Q: How does a binder hold on to a site where a small hydrophobic patch lies between hydroxyl groups and positively charged side chains? The target is a winged helix DNA-binding domain-containing protein from Acetobacteraceae.

Its sequence: MKKSADWLARREAALALLRRLREVDQRVGVKNSRIAFDIALLFYEGAAASPAALSVDQIAALTGYSGPTVRLVLKRLMEGETITTSRRVGKTQLYEMTPKGRSGFDEYVTALLEFNAG

The starting minibinder: MSEEFEELFEELKEAGGGDLADLLRELMSEADPSDPEAWEKIIDMMRDALEDLDNDEQKETMRRMIRLAEEVKEELQ

The two are predicted to dock like this:
Amino acid sequence: MKKSADWLARREAALALLRRLREVDQRVGVKNSRIAFDIALLFYEGAAASPAALSVDQIAALTGYSGPTVRLVLKRLMEGETITTSRRVGKTQLYEMTPKGRSGFDEYVTALLEFNAG
Amino acid sequence: MSEEFEELFEELKEAGGGDLADLLRELMSEADPSDPEAWEKIIDMMRDALEDLDNDEQKETMRRMIRLAEEVKEELQ
């Protein structure tokens, strides 16, 4: 396909979007980790009025990742304040996304919506 | 990343720890390989994973990964 002048101008906007999304990756603590992104996104997908509170076993079942992998990712996401402990049901610890984590993922959405409107 | 780490990642994958191997590879690719503090963080993550593993082959492979990482860290200091 030949590259038009319009394609070249749109290319610059798309590159700016990609850089913005990479900056969000870093702020939410998922940079360079597909697995960390998958797990963080799982929490974000919950209904806004009823955020997901998930156990390690639930995350593992939903993602296919092993328990040790999920625990390591949760530890790193908690260190980045994207995820925190929630309520406990019996011996089972549940986790939830923090307001900071939700705001970061909201920025992904905002960046995409602004790009699409522009 | 050294050939020795690549062999250990494959051993971990063959022992059923493929997603853990993928995660550790991702985290190591982001770290500065010449910074001993970066290696200390990697070793801490490997130790945390080791405590959660139940599979003997995965545990043994992880122990070897920790020893190799400790050797690299010592060579940098």

A: It has to cover the patch while offering partners to the polar groups around it, here using its second and third helices. Every structure and binding outcome I describe is computed, with none measured.

Q: The starting sequence is our working design. Its D22 forms a salt bridge with target R34, and its E26 touches and hydrogen-bonds to target S33. What does D22S/E26L do?

A: It is predicted to diminish binding. S22 has no lasting partner, while L26 rests against target N32 and S33. Losing polar interactions probably hurts, though this variant alone cannot separate the swaps.

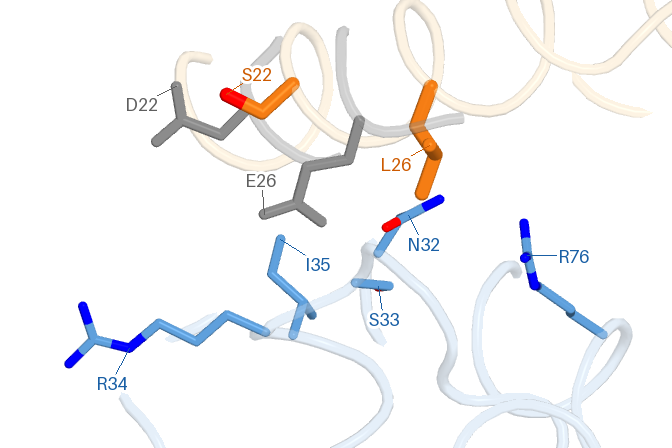
D22S/E26L near target N32, S33 and R34, with old side chains gray, new ones orange and target residues blue. These views use one predicted model apiece and draw its polar contacts as dashes; some don't hold up in repeat predictions, and the text doesn't count them.

Q: Binder L20 hydrogen-bonds to target T69 through its backbone. What about L20H?

A: That is a far poorer predicted binder, with no reliable placement on the target. Histidine has the same backbone, so I infer that the leucine side chain matters, perhaps by seating helix 2 within the binder.

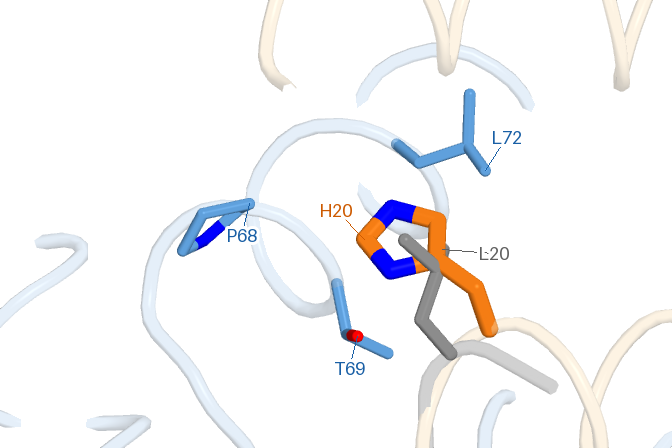
L20H beside target P68, T69 and L72.

Q: And E26L alone, replacing the glutamate that bonds to target S33?

A: Predicted binding diminishes. Leucine touches target N32 and S33, but its side chain cannot accept a hydrogen bond, and that contact seems insufficient compensation.

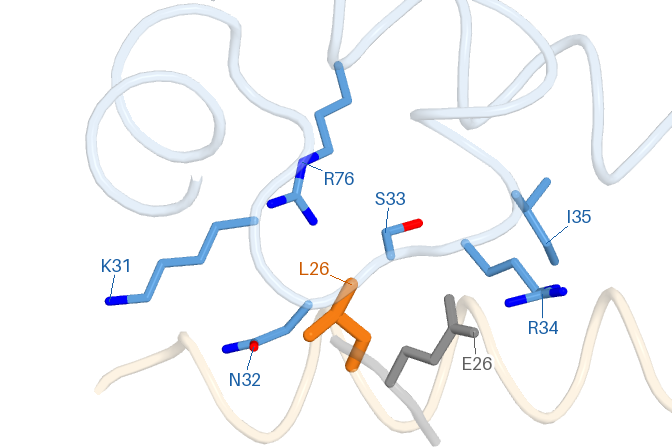
E26L with target N32, S33 and their neighbors.

Q: How does L20K fare, at the position whose backbone meets target T69?

A: It is predicted to diminish binding sharply, and no dependable complex emerges. A charge may be costly in the sheltered space that leucine fills.

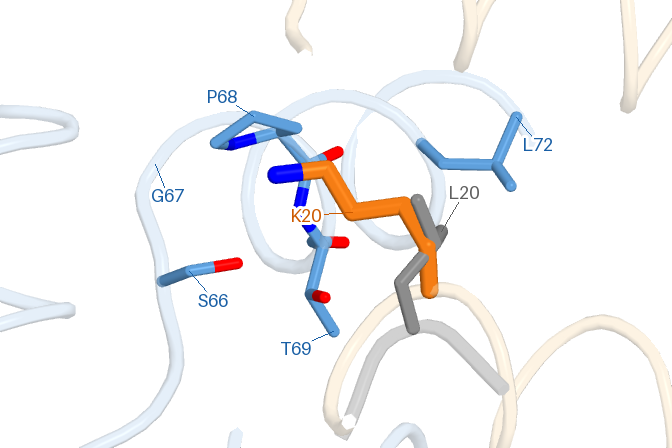
L20K laid onto the earlier design's pose, near target P68, T69 and L72.

Q: L53, in a binder loop, leans on target P68. What happens with L53F?

A: The variant is a much poorer predicted binder. Its docking is too uncertain to read contacts from, but the rigid ring may need more room than this corner offers.

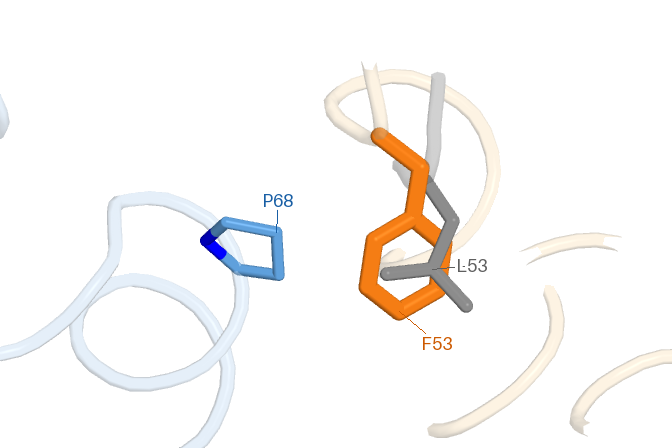
L53F next to target P68.

Q: Binder D19 touches target Y65 and T69, and hydrogen-bonds to the S66 backbone and the S66 and T69 hydroxyls. What does D19Q do?

A: It greatly diminishes predicted binding, leaving no convincing arrangement. Aspartate's short carboxylate suits clustered donors at the start of a target helix; the longer, neutral glutamine probably cannot match that geometry.

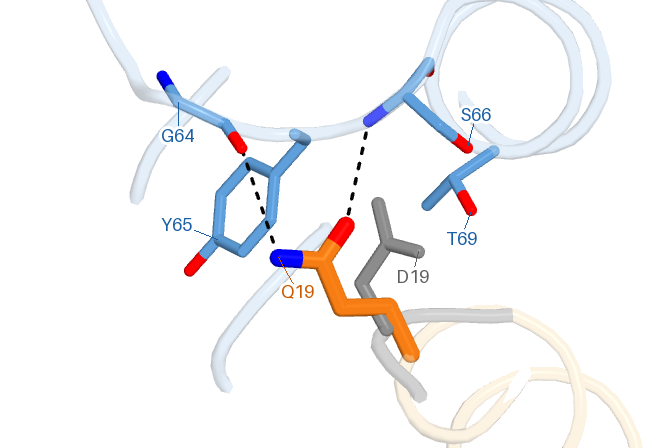
D19Q among target Y65, S66 and T69.

Q: D19E/L23F changes that same aspartate, plus the leucine lying on target T69, L72 and V73. What is the result?

A: A far poorer predicted binder, without a trustworthy bound structure. Glutamate may overreach the donors, or phenylalanine may crowd the patch. Either or both could be responsible.

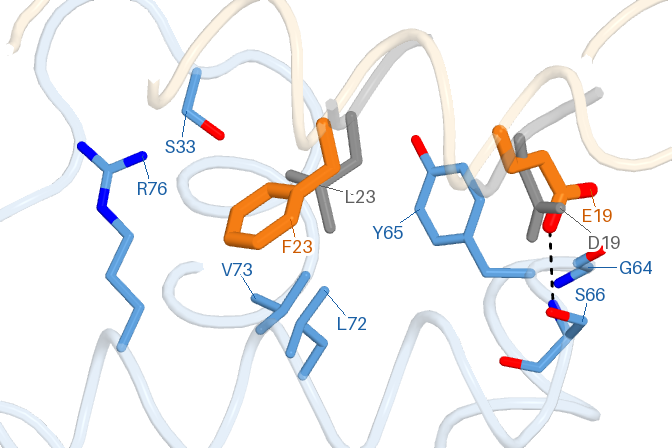
D19E/L23F with target Y65, S66, L72 and V73.

Q: Binder L27 rests against target R76. What about L27I?

A: This swap is predicted to boost binding, and it enters the working design. Isoleucine also rests against R76, so the contacts do not explain the gain.

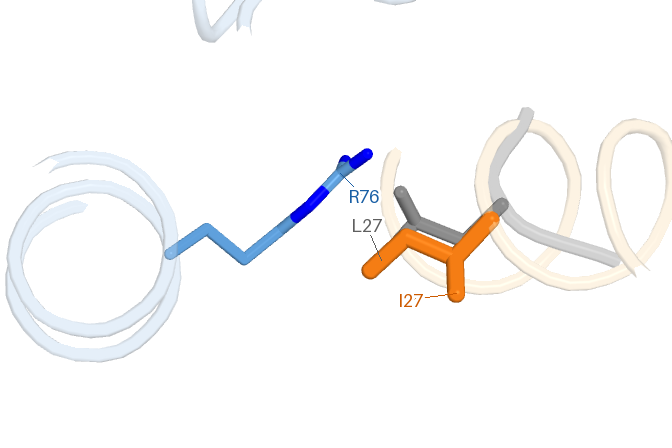
L27I beside target R76.

Q: On binder helix 3, M45 now touches target L72 and R76. How does M45E compare?

A: It gives a better predicted binder and is carried forward. E45 keeps both contacts and adds a salt bridge to R76, the likely benefit, despite lying near the target's negative E79. Binder K41 now pairs with E79, though close to positive R76. Binder I27 also reaches target L72, while binder E30 stops leaning on target N32.

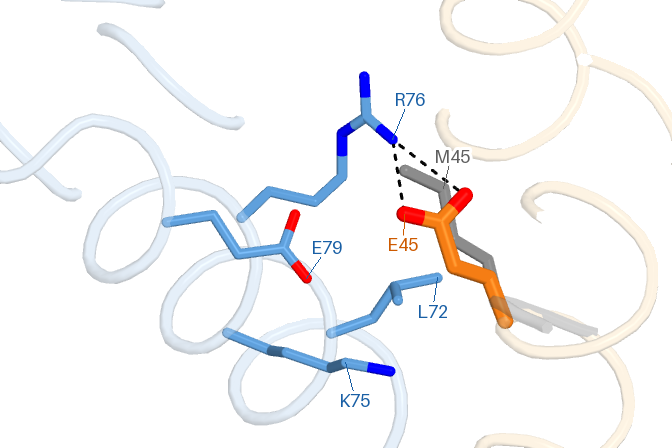
M45E amid target L72, K75, R76 and E79.

Q: What if the leucine against target P68 shrinks, as in L53V?

A: Predicted binding is essentially unchanged, so the working design keeps L53. Valine still reaches P68, suggesting that a modest aliphatic side chain is enough.

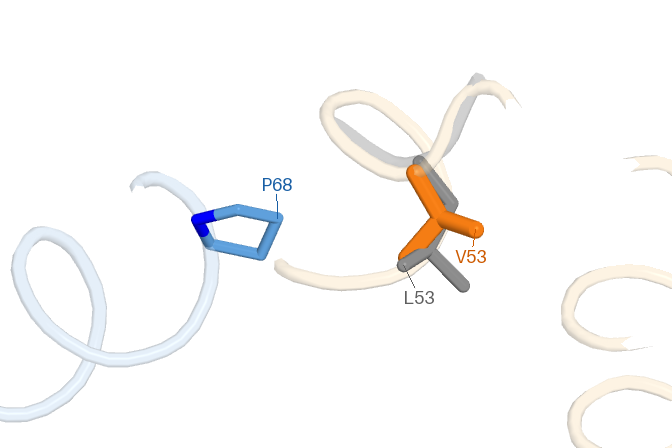
L53V next to target P68.

Q: Consider L20E/K41N. Binder L20 has its backbone bond to target T69, and K41 bridges to target E79 near R76.

A: Together they are predicted to diminish binding severely, and the binder's position becomes uncertain. Partly burying a carboxylate and removing a salt bridge could both contribute.

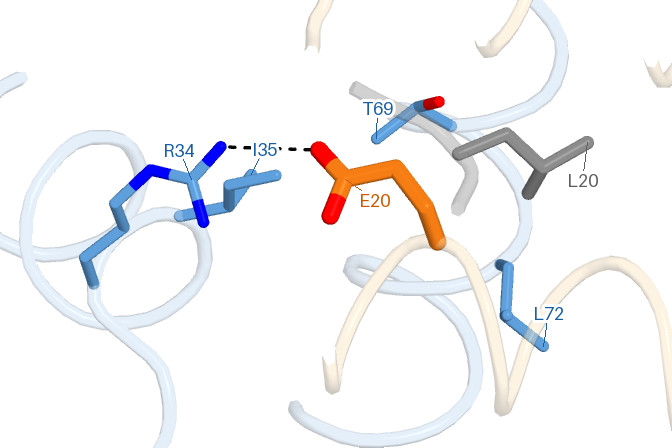
L20E near target R34, I35, T69 and L72.

Q: And D19Y, replacing the aspartate bonded to target S66 and T69?

A: It makes a much poorer predicted binder, with no credible docking. A bulky phenol probably cannot fit where the compact carboxylate gathers its hydrogen bonds.

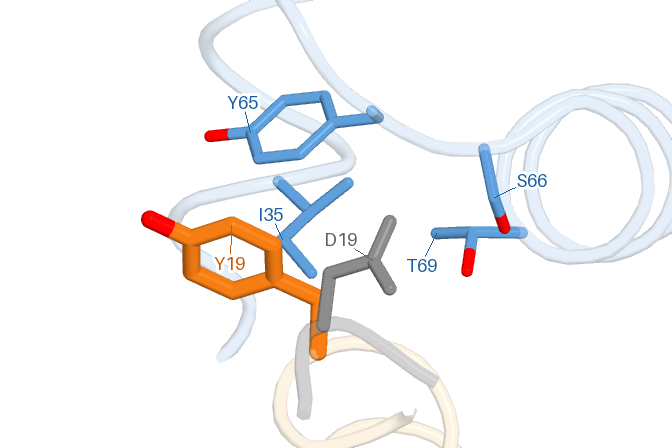
D19Y with target I35, Y65, S66 and T69.

Q: What of L20F/E26R? Binder L20 bonds to target T69, while E26 now engages the target's R34 backbone as well as S33.

A: Predicted binding diminishes greatly. F20 keeps the backbone bond and touches target P68, T69 and L72, while R26 bonds instead to the target's N32 backbone. Binder D19 shifts its packing from target Y65 and T69 to S66, and binder L23 loses target V73. The added contacts seem to come at the expense of the existing fit.

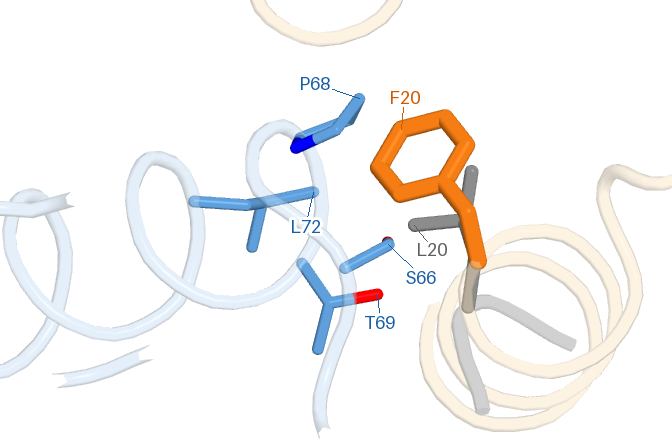
L20F beside target S66, P68, T69 and L72.

Q: L20S/I27W alters that T69 partner again, along with the isoleucine against target L72 and R76. How does it do?

A: It is a far poorer predicted binder. S20 adds a hydrogen bond to T69, and W27 spans target L72, V73 and R76. Binder L23, K41 and A49 gain contacts too. However, binder D19 loses its bonds to the target's S66 and T69 hydroxyls, and binder L53 leaves target P68. Those losses probably outweigh the gains.

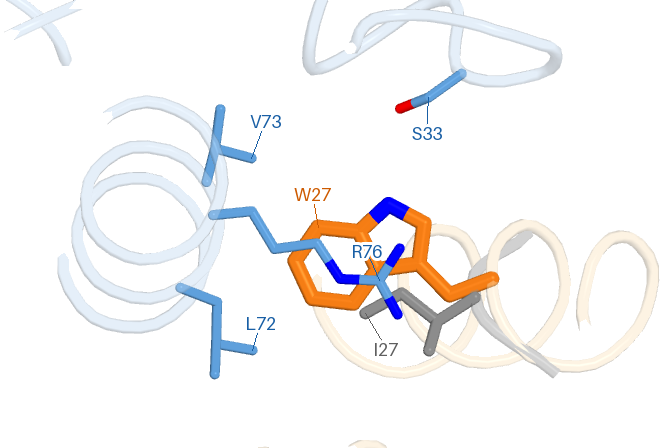
I27W with target S33, L72, V73 and R76.

Q: What does D19P do, at the position bonded to target S66 and T69?

A: It is predicted to diminish binding steeply, and no well-defined complex results. Proline's side chain cannot make those hydrogen bonds, and its ring may also constrain the backbone unfavorably.

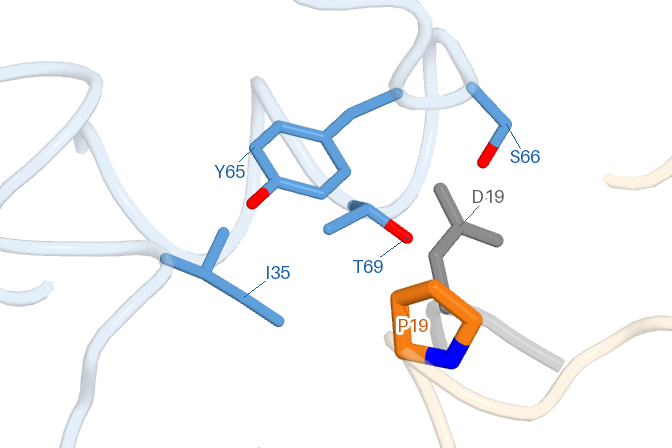
D19P near target Y65, S66 and T69.

Q: Binder D48 forms a salt bridge with target K75, whereas binder M65, on helix 4, has no consistent contact with the target. What about D48Y/M65L?

A: The pair is predicted to boost binding, and both swaps join the working design. Y48 lies against target R71, L72 and K75, while L65 stays out of contact. Binder E26 gains target I35, and binder I27 loses L72. The ring plausibly helps by covering the leucine and the hydrocarbon stems of the basic residues, but an internal contribution from M65L cannot be excluded.

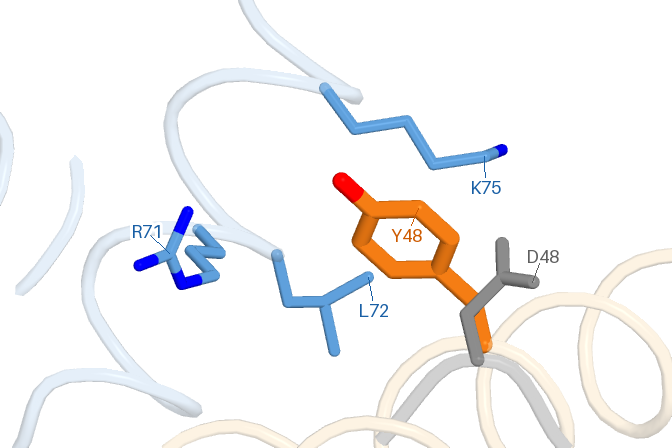
D48Y beside target R71, L72 and K75.

Q: How about L23N/K41D? Binder L23 covers target T69, L72 and V73, and K41 pairs with target E79 close to K75 and R76.

A: The result is a much poorer predicted binder whose placement is unreliable. Asparagine would put a polar amide on the hydrophobic patch, and aspartate could repel E79 even while suiting the positive neighbors. Their effects cannot be separated here.

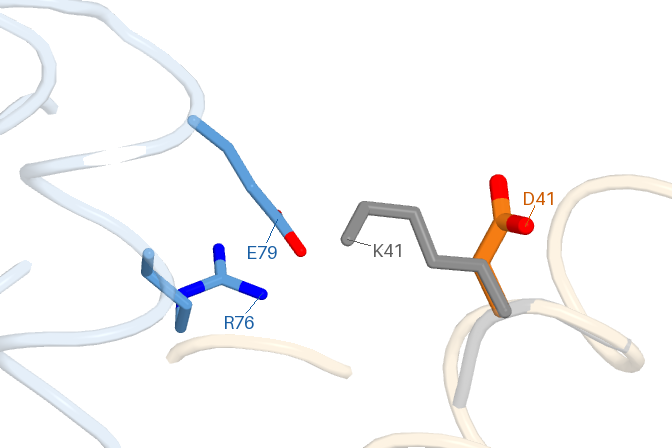
K41D laid onto the earlier design's pose, near target R76 and E79.

Q: And L20V, at the backbone contact with target T69?

A: That swap diminishes predicted binding. The backbone bond survives, so the contacts offer no explanation. Valine's shorter, branched shape may support the helix less well.

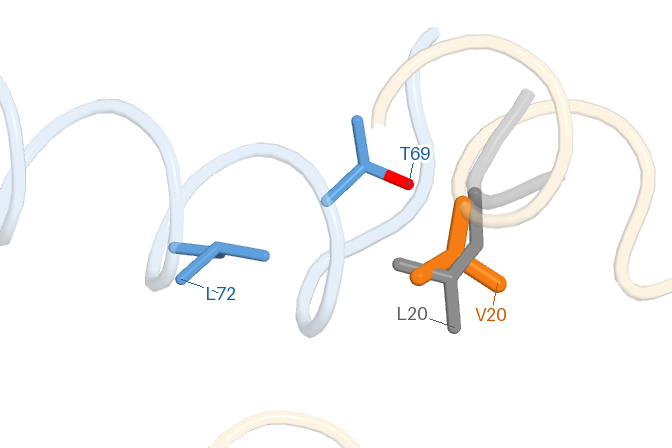
L20V with target T69 and L72.

Q: Binder E26 engages target S33, R34 and I35, and Y48 covers target R71, L72 and K75. What happens with E26W/Y48Q?

A: It is predicted to diminish binding greatly. W26 bonds to the target's K31 backbone and touches N32, S33 and R76, but Q48 finds no stable partner. Binder E30 and E45 also lose their packing against target K31 and R76, respectively. Giving up the glutamate's bonds and the tyrosine's coverage may both matter.

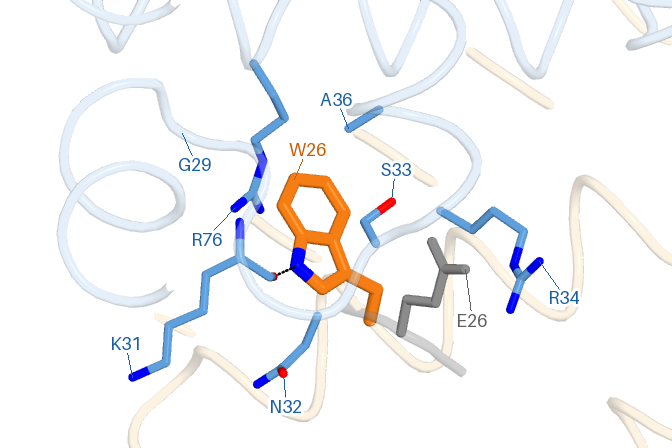
E26W among target K31, N32, S33 and R76.

Q: Which design comes out best overall?

A: The one carrying L27I/M45E/D48Y/M65L, a far better predicted binder than the start, with a confidently modelled interface.

Its sequence: MSEEFEELFEELKEAGGGDLADLLREIMSEADPSDPEAWEKIIDEMRYALEDLDNDEQKETMRRLIRLAEEVKEELQ

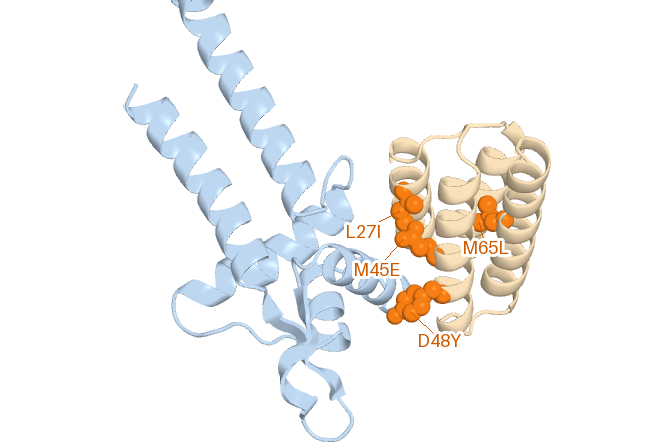
The final complex, with the target pale blue, the binder pale orange and side chains that differ from the start as orange spheres.

Q: So what does this target want from a binder?

A: On helix 2, the predictions favor aspartate at 19 for target S66 and T69, leucine at 20, and glutamate at 26 for the target's S33 and R34 backbone. Isoleucine is preferred to leucine at 27, against target R76. Binder L23 covers the hydrophobic patch and D22 pairs with target R34, though neither is changed in isolation.

On helix 3, they favor glutamate at 45 to pair with target R76 and, alongside M65L, tyrosine at 48 across target R71, L72 and K75. In the following loop, leucine or valine at 53 suits target P68.

They argue against replacing binder D19 or L20, putting phenylalanine at 53, or trading the hydrogen bonds of E26 for hydrophobic contact. Extra bulk appears useful only where the existing polar interactions stay intact.